Side-chain replacements in a nanobody directed at a SnoaL-like protein

The target was a SnoaL-like domain-containing protein from Pseudomonadota.

Target sequence: MTTDDNAHAELHALLENWVSAVRALDVPGITAHYSRDILAFDAVKQLQFKGVDAYARHWSECLQMCTQHTFDMHQLSFESSGDIAFGHYLAYCGGTDQDGVQNASWVRVTVGLRREQGQWKIAHEHYSIPFDPLTGQLLFDARP

Starting nanobody, numbered sequentially along its chain: EVQLVESGGGLVQAGGSLRLSCVASGIEGSLNLMAWYRQPPGNERDWVATILGDVTKYADSVKGRFTVSRDNAKNTLYLQMNSLEPEDTATYYCWDSSNQIWGQGTLVTVSS

Predicted complex (target, then binder):
Amino acid sequence: MTTDDNAHAELHALLENWVSAVRALDVPGITAHYSRDILAFDAVKQLQFKGVDAYARHWSECLQMCTQHTFDMHQLSFESSGDIAFGHYLAYCGGTDQDGVQNASWVRVTVGLRREQGQWKIAHEHYSIPFDPLTGQLLFDARP
Amino acid sequence: EVQLVESGGGLVQAGGSLRLSCVASGIEGSLNLMAWYRQPPGNERDWVATILGDVTKYADSVKGRFTVSRDNAKNTLYLQMNSLEPEDTATYYCWDSSNQIWGQGTLVTVSS
């Protein structure tokens, strides 16, 4: 697989801008990076979110549950070919709930990207947390 | 139907102040996450400030000069803008997360 240096720089800049919007609680800024027909698999709530409007509502609901938000990307890596790319990273993310308790954990993230009219857009996101199959519990204390 | 109406825009000299208001109507619940954006002439809409509960966040370009606040009893979001600069010239919009709606905007013009 041949890596395009320009695409790599553009994809890193996209995710940096996206993370800045997450930290600002800027939902329109978050969703500006999404394809209109994004398919999202978040780790919580519904099995899937189809389309940017549904996913924007989900973002809005999740951000309103917490008063402080942490989102730190680690081990970010991309591969691209033509107008298609995918990437993956580990994120330390979470926030402070309404009782003032800070809850943050490591999650795994995979992103699929598509170049649309000269701009990269996130067409797919997949967040997951491993779970213990014997207990059914999420492994919130798992670490890189 | 939920509507957001901004007001308080106008012409002001550099160094001056304005207070913008965004009144929400048609609401059956509390507004929690709301934000201010601005669109300079001929440019894209830029994020300015966010409020969520007691947490506020500001774009670097307005930090220390702008203050977002709200009055839940009046369902009104405010943006106090001090030390205005010509670069602050824009149409200012409020946005409500719960309903995912924008207001109509209010124009702020800062003359040198």

All structures and effects on binding were computed, and none was tested experimentally.

The first variant combined L33Y in CDR1 with S97G in CDR3, and the predicted effect on binding was strongly negative. In the starting nanobody, Leu33 lay against the target's Leu63 and Gln64, while Ser97 hydrogen-bonded to its Ser60. The variant could not be placed reliably on the target, leaving the cause unclear. The starting design remained the reference, the best design so far.

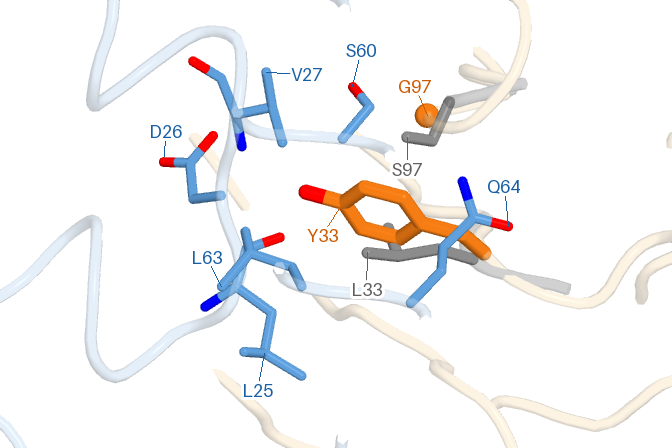
L33Y and S97G are overlaid on the reference pose near target Leu25, Ser60 and Gln64, with old side chains gray, new ones orange and target residues blue. Throughout, dashed lines are the polar contacts of just the one model drawn; the description keeps to bonds found in a majority of the models.

After L52W, K57V and W95V, the estimated affinity was much lower. In CDR2, Leu52 had touched the target's Leu25 and Gln64, and Lys57 had bonded to the backbone of its Arg23. In CDR3, Trp95 had covered target Val27 and Pro28. No dependable complex emerged, although added bulk at 52 or lost reach at 57 and 95 could have contributed. The reference was kept.

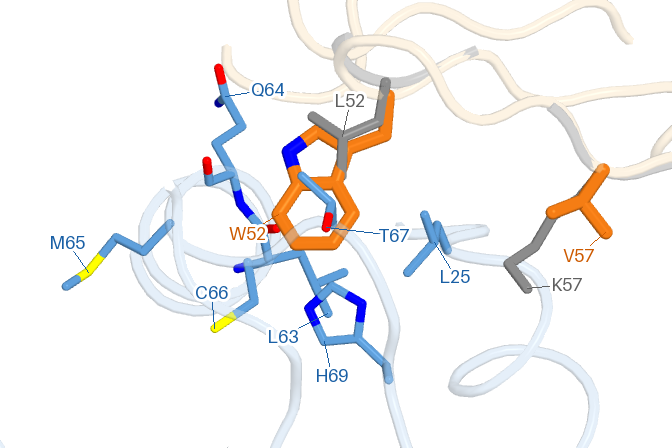
L52W and K57V are overlaid on the reference pose near target Leu25, Gln64 and Thr67.

The model suggested that N32I, L33H and S98N left affinity higher than before. In CDR1, Ile32 rested on target Gln64, which Asn32 had only grazed. His33 preserved the leucine's contacts and added a hydrogen bond to the backbone of target Leu25, something a hydrocarbon side chain cannot do. In CDR3, Asn98 maintained the bond to Gln64, and the unchanged Ser97 and Gln100 gained bonds to target Gln64 and Ser60, respectively. Credit could not be divided among the replacements, and all three entered the new reference.

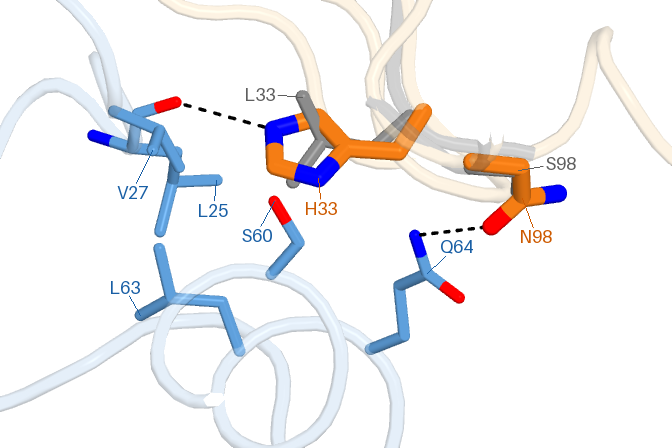
L33H and S98N are shown with target Leu25, Leu63 and Gln64.

If H33N, S97A and Q100L were introduced, binding was expected to weaken greatly. The binder's His33 had bonded to the target's Leu25 backbone, Ser97 to its Ser60 and Gln64, and Gln100, in CDR3, to its Ser60. Alanine and leucine side chains cannot form such bonds, and asparagine is smaller than histidine. Lost polar contacts were thus a plausible cause, but the variant's position was uncertain. It was set aside.

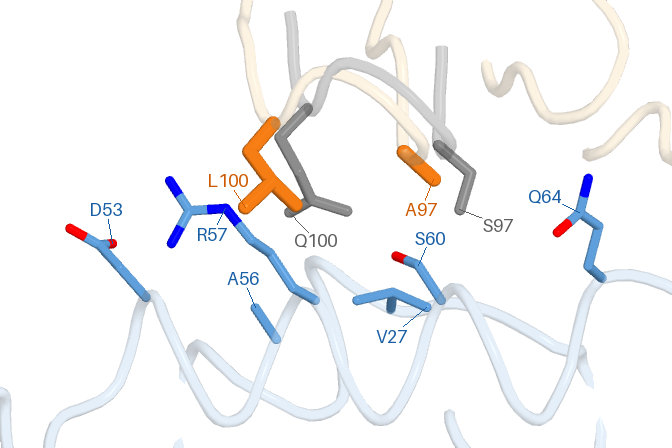
Q100L and S97A are shown with target Arg57, Ser60 and Gln64.

With I32V and S97L, the computed affinity fell sharply. Valine shortened the side chain that had rested on target Gln64, while leucine put a bulky nonpolar group where a hydroxyl had bonded to target Ser60 and Gln64. No reliable binding geometry was found to distinguish these effects, and the reference stood.

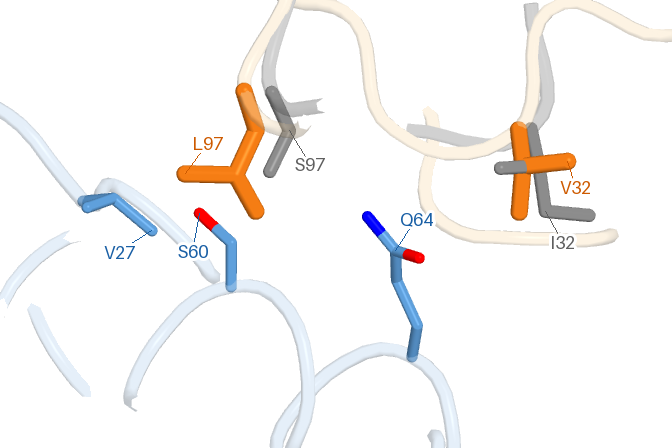
S97L and I32V are overlaid on the reference pose near target Val27, Ser60 and Gln64.

The predicted effect of H33Y, S97G and N99D was strongly positive. Tyr33 retained the bond to the target's Leu25 backbone and spread its ring across Leu25, Val27, Ser60 and Gln64, bridging a loop and nearby helices. Gly97 bonded to target Ser60 through its own backbone and may have left room for that ring, while Gln100 lost its bond to the same serine. CDR3 position 99 made no persistent contact before or after. This variant became the reference.

The same Tyr33 and Gly97 had fared poorly in the first variant, which lacked Ile32, Asn98 and Asp99. Their value apparently depended on their neighbors, in a way the contacts did not explain.

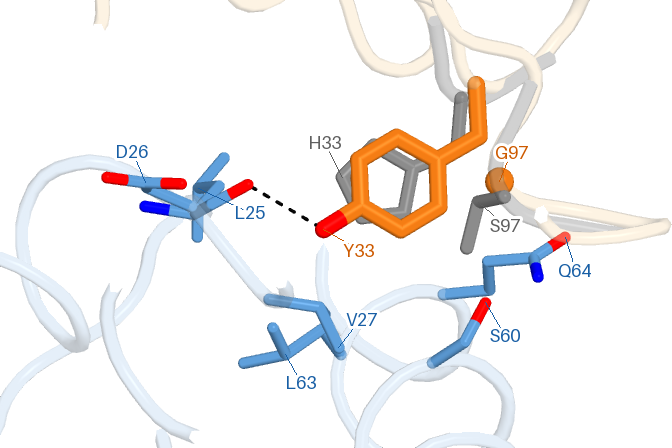
H33Y and S97G are shown with target Leu25, Val27, Ser60 and Gln64.

After I32V, L52Y and N98E, the modeled affinity was far lower. Tyr52 gained bonds to the backbone of target Gln64 and Cys66 but lacked the leucine's contact with Leu63. Glu98 lost the asparagine's bond to Gln64, and Val32 made no lasting contact. The binder's Tyr33, Thr50 and Val55 also lost touch with target Val27, Leu25 and Thr67, respectively. The new bonds seemingly did not repay these losses, and the reference was retained.

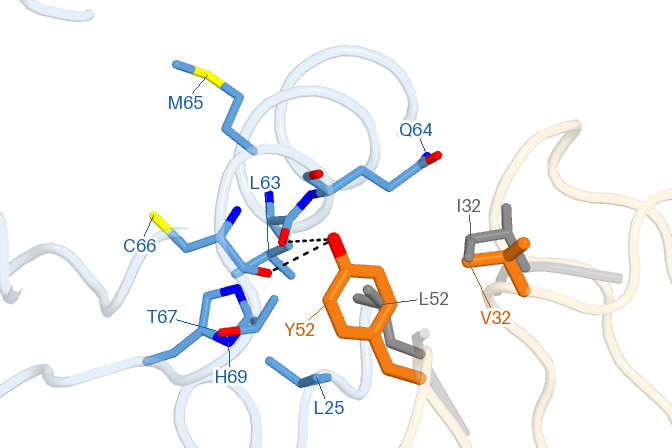
L52Y and I32V are shown with target Leu63, Gln64 and Cys66.

The model suggested that Y33S, G97R and Q100Y left affinity far lower than before. Serine removed the ring spanning target Leu25 to Gln64, arginine added a long charged chain beside target Ser60, and tyrosine enlarged the residue that had lain on target Ala56 and Arg57. A cavity or crowding could have resulted, but the complex was too uncertain to tell. None was carried forward.

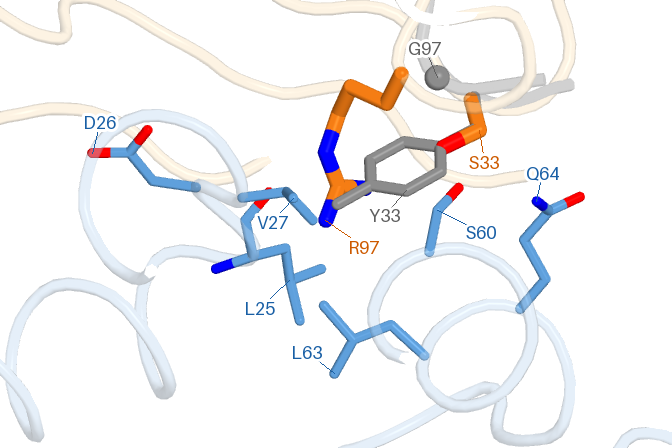
Y33S and G97R are overlaid on the reference pose near target Leu25, Val27 and Ser60.

If V55P, G97F and Q100G were introduced, binding was expected to weaken markedly. Val55 in CDR2 had touched Thr67 on a target strand, and proline could have constrained the binder's loop. Phenylalanine demanded space where the glycine backbone had approached target Ser60, while Gly100 had no side chain to offer target Ala56 and Arg57. No credible placement was obtained to test these explanations, and the reference was unchanged.

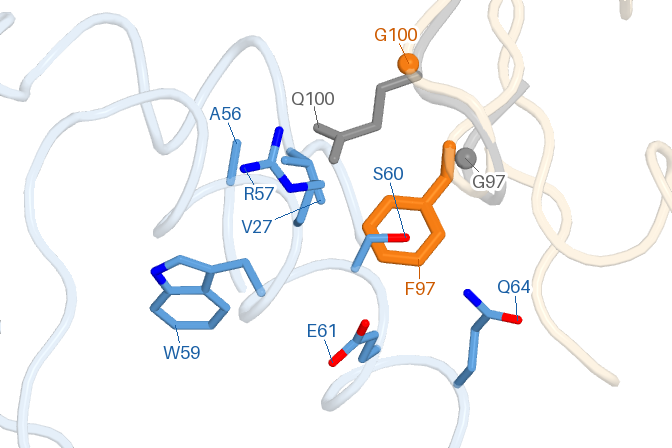
G97F and Q100G are overlaid on the reference pose near target Ala56, Arg57 and Ser60.

With I32Q and Y33Q, the estimated affinity fell steeply. Gln33 bonded to target Ser60 and Gln64 but gave up the tyrosine's contacts with Leu25 and Val27. Gln32 found no stable partner. The binder's Gly97 lost its bond to Ser60, while Gln100 regained one. A flexible amide was probably a poor substitute for a broad ring on this partly nonpolar surface, and the reference was kept.

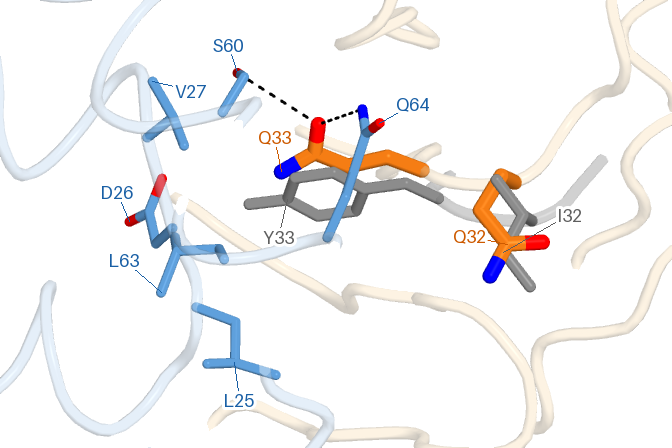
Y33Q and I32Q are shown with target Leu25, Val27, Ser60 and Gln64.

The computed effect of I32N and Q100L was positive. The restored Asn32 hydrogen-bonded to target Gln64, which the isoleucine had by then only brushed. Leu100 lay on target Ala56 and Arg57 as the glutamine had, and may have better suited their hydrocarbon portions. The binder's Thr50 and Val55 lost contact with target Leu25 and Thr67. Both replacements entered the new reference, showing that Leu100, earlier part of a much poorer variant, was acceptable in this setting.

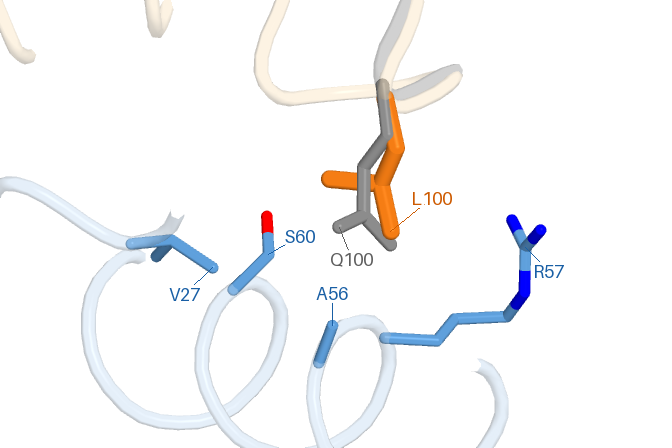
Q100L is shown with target Val27, Ala56, Arg57 and Ser60.

After Y33Q, G97A and N98S, the predicted affinity was much lower. The replacements removed the ring over target Leu25 and Val27, added a methyl group near target Ser60, and shortened a side chain that had bonded to target Gln64. The variant had no well-defined position, so the loss could not be traced to one change. The reference stood.

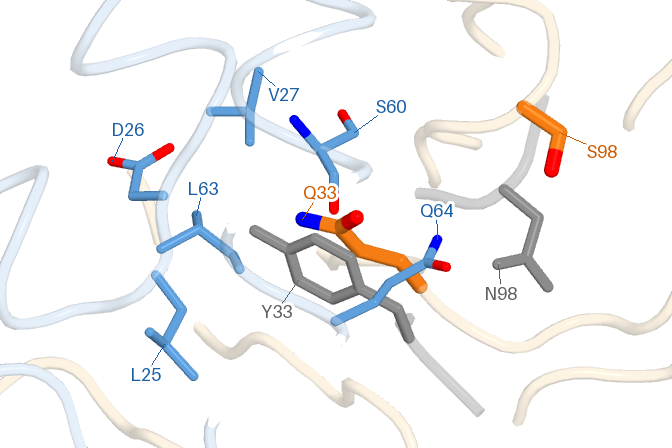
Y33Q and N98S are overlaid on the reference pose near target Leu25, Ser60 and Gln64.

The model suggested that N32Y and Y33F left affinity about where it was. Phe33 could not bond to the target's Leu25 backbone, but it kept the ring contacts and added Leu63. Tyr32 traded a bond to target Gln64 for packing against it and a bond to the target's own Gln98, and binder Thr50 touched Leu25 again. The hydroxyl at 33 thus seemed dispensable, though these gains may have masked its loss. The reference was retained.

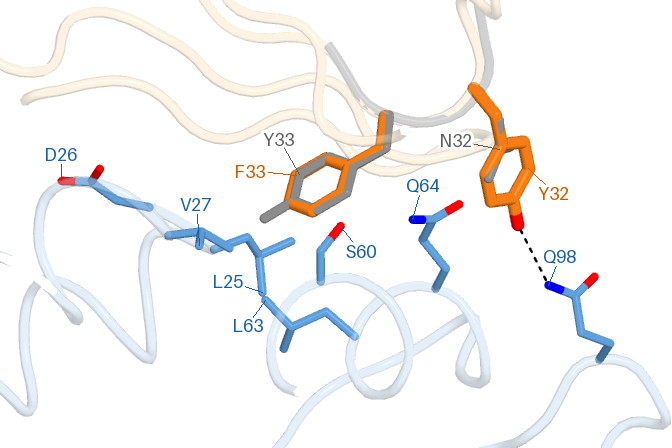
Y33F and N32Y are shown with target Leu25, Gln64 and Gln98.

If T50N and N98R were introduced, binding was expected to weaken. In CDR2, Asn50 kept the threonine's bond to the target's Ala24 backbone and added one to that of Leu25, while Val55 regained target Thr67. Arg98, however, lost the bond to target Gln64 and only skimmed Arg57, a residue of like charge. That exchange may have outweighed the gains, and neither replacement was adopted.

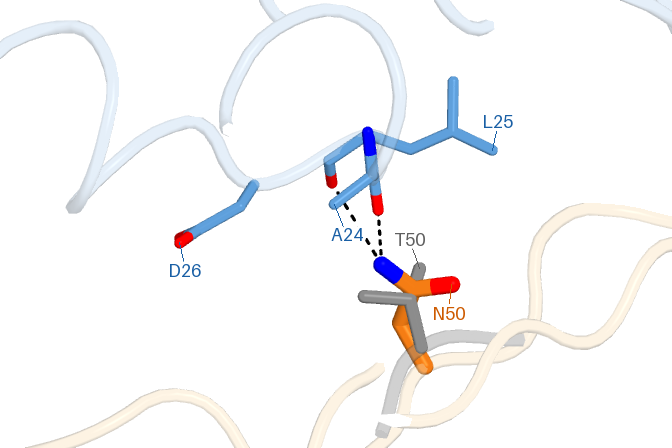
T50N is shown with target Ala24, Leu25 and Asp26.

With T50W, K57W and G97Y, the modeled affinity fell far below that of the reference. The binder's Thr50 and Lys57 had met the target around Ala24 and Leu25, and Gly97 had bonded to its Ser60. Three large rings may have overcrowded these close approaches, but no trustworthy complex was obtained. The reference was kept.

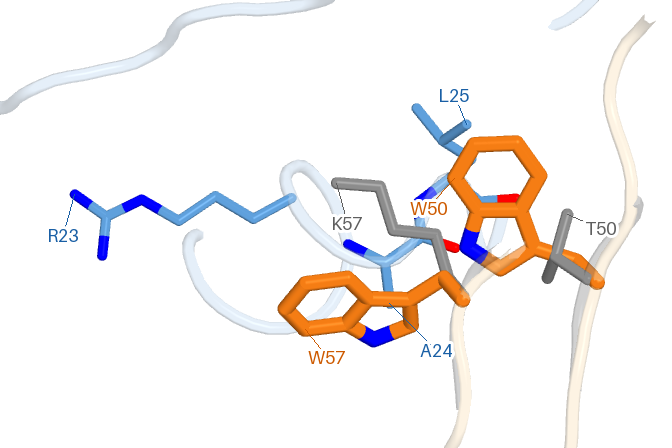
K57W and T50W are overlaid on the reference pose near target Arg23, Ala24 and Leu25.

The best design overall was the reference established by I32N and Q100L. It differed from the start by L33Y, S97G, S98N, N99D and Q100L, had a confidently modeled interface, and was predicted to bind far better.

Final sequence: EVQLVESGGGLVQAGGSLRLSCVASGIEGSLNYMAWYRQPPGNERDWVATILGDVTKYADSVKGRFTVSRDNAKNTLYLQMNSLEPEDTATYYCWDGNDLIWGQGTLVTVSS

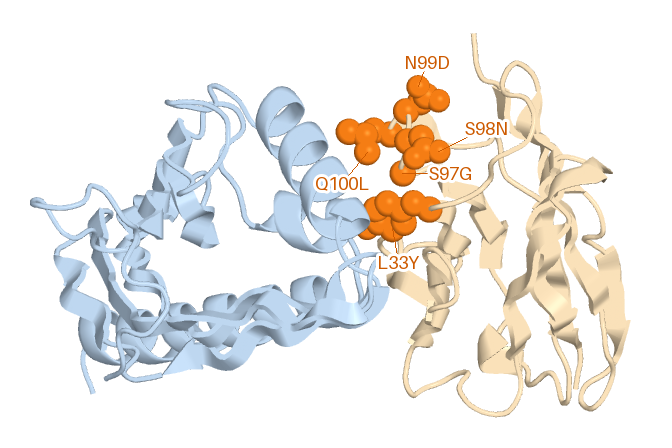
The final complex is shown with the target pale blue, the binder pale orange and side chains that differ from the start as orange spheres.

For this target, the predictions favored an aromatic ring at binder position 33, spanning target Leu25, Val27, Ser60 and Gln64. They favored it together with glycine at 97, whose backbone reached Ser60, and asparagine at 98, bonded to Gln64. Asparagine also suited 32, as leucine did 100, against target Ala56 and Arg57. In CDR2, Thr50, Leu52 and Lys57 met the target around Ala24 and Leu25. Trp95 and the framework residues Tyr37, Trp47 and Trp102 supplied aromatic cover for target Ala24 and Asp26 to Pro28, with Tyr37 bonding to Asp26. These framework positions were never varied.

The predictions disfavored variants with serine, asparagine or glutamine at 33, anything but glycine or serine at 97, long charged side chains at 98, or large rings at 50, 52 and 57. Because replacements always came in groups, these preferences applied most securely to the combinations examined.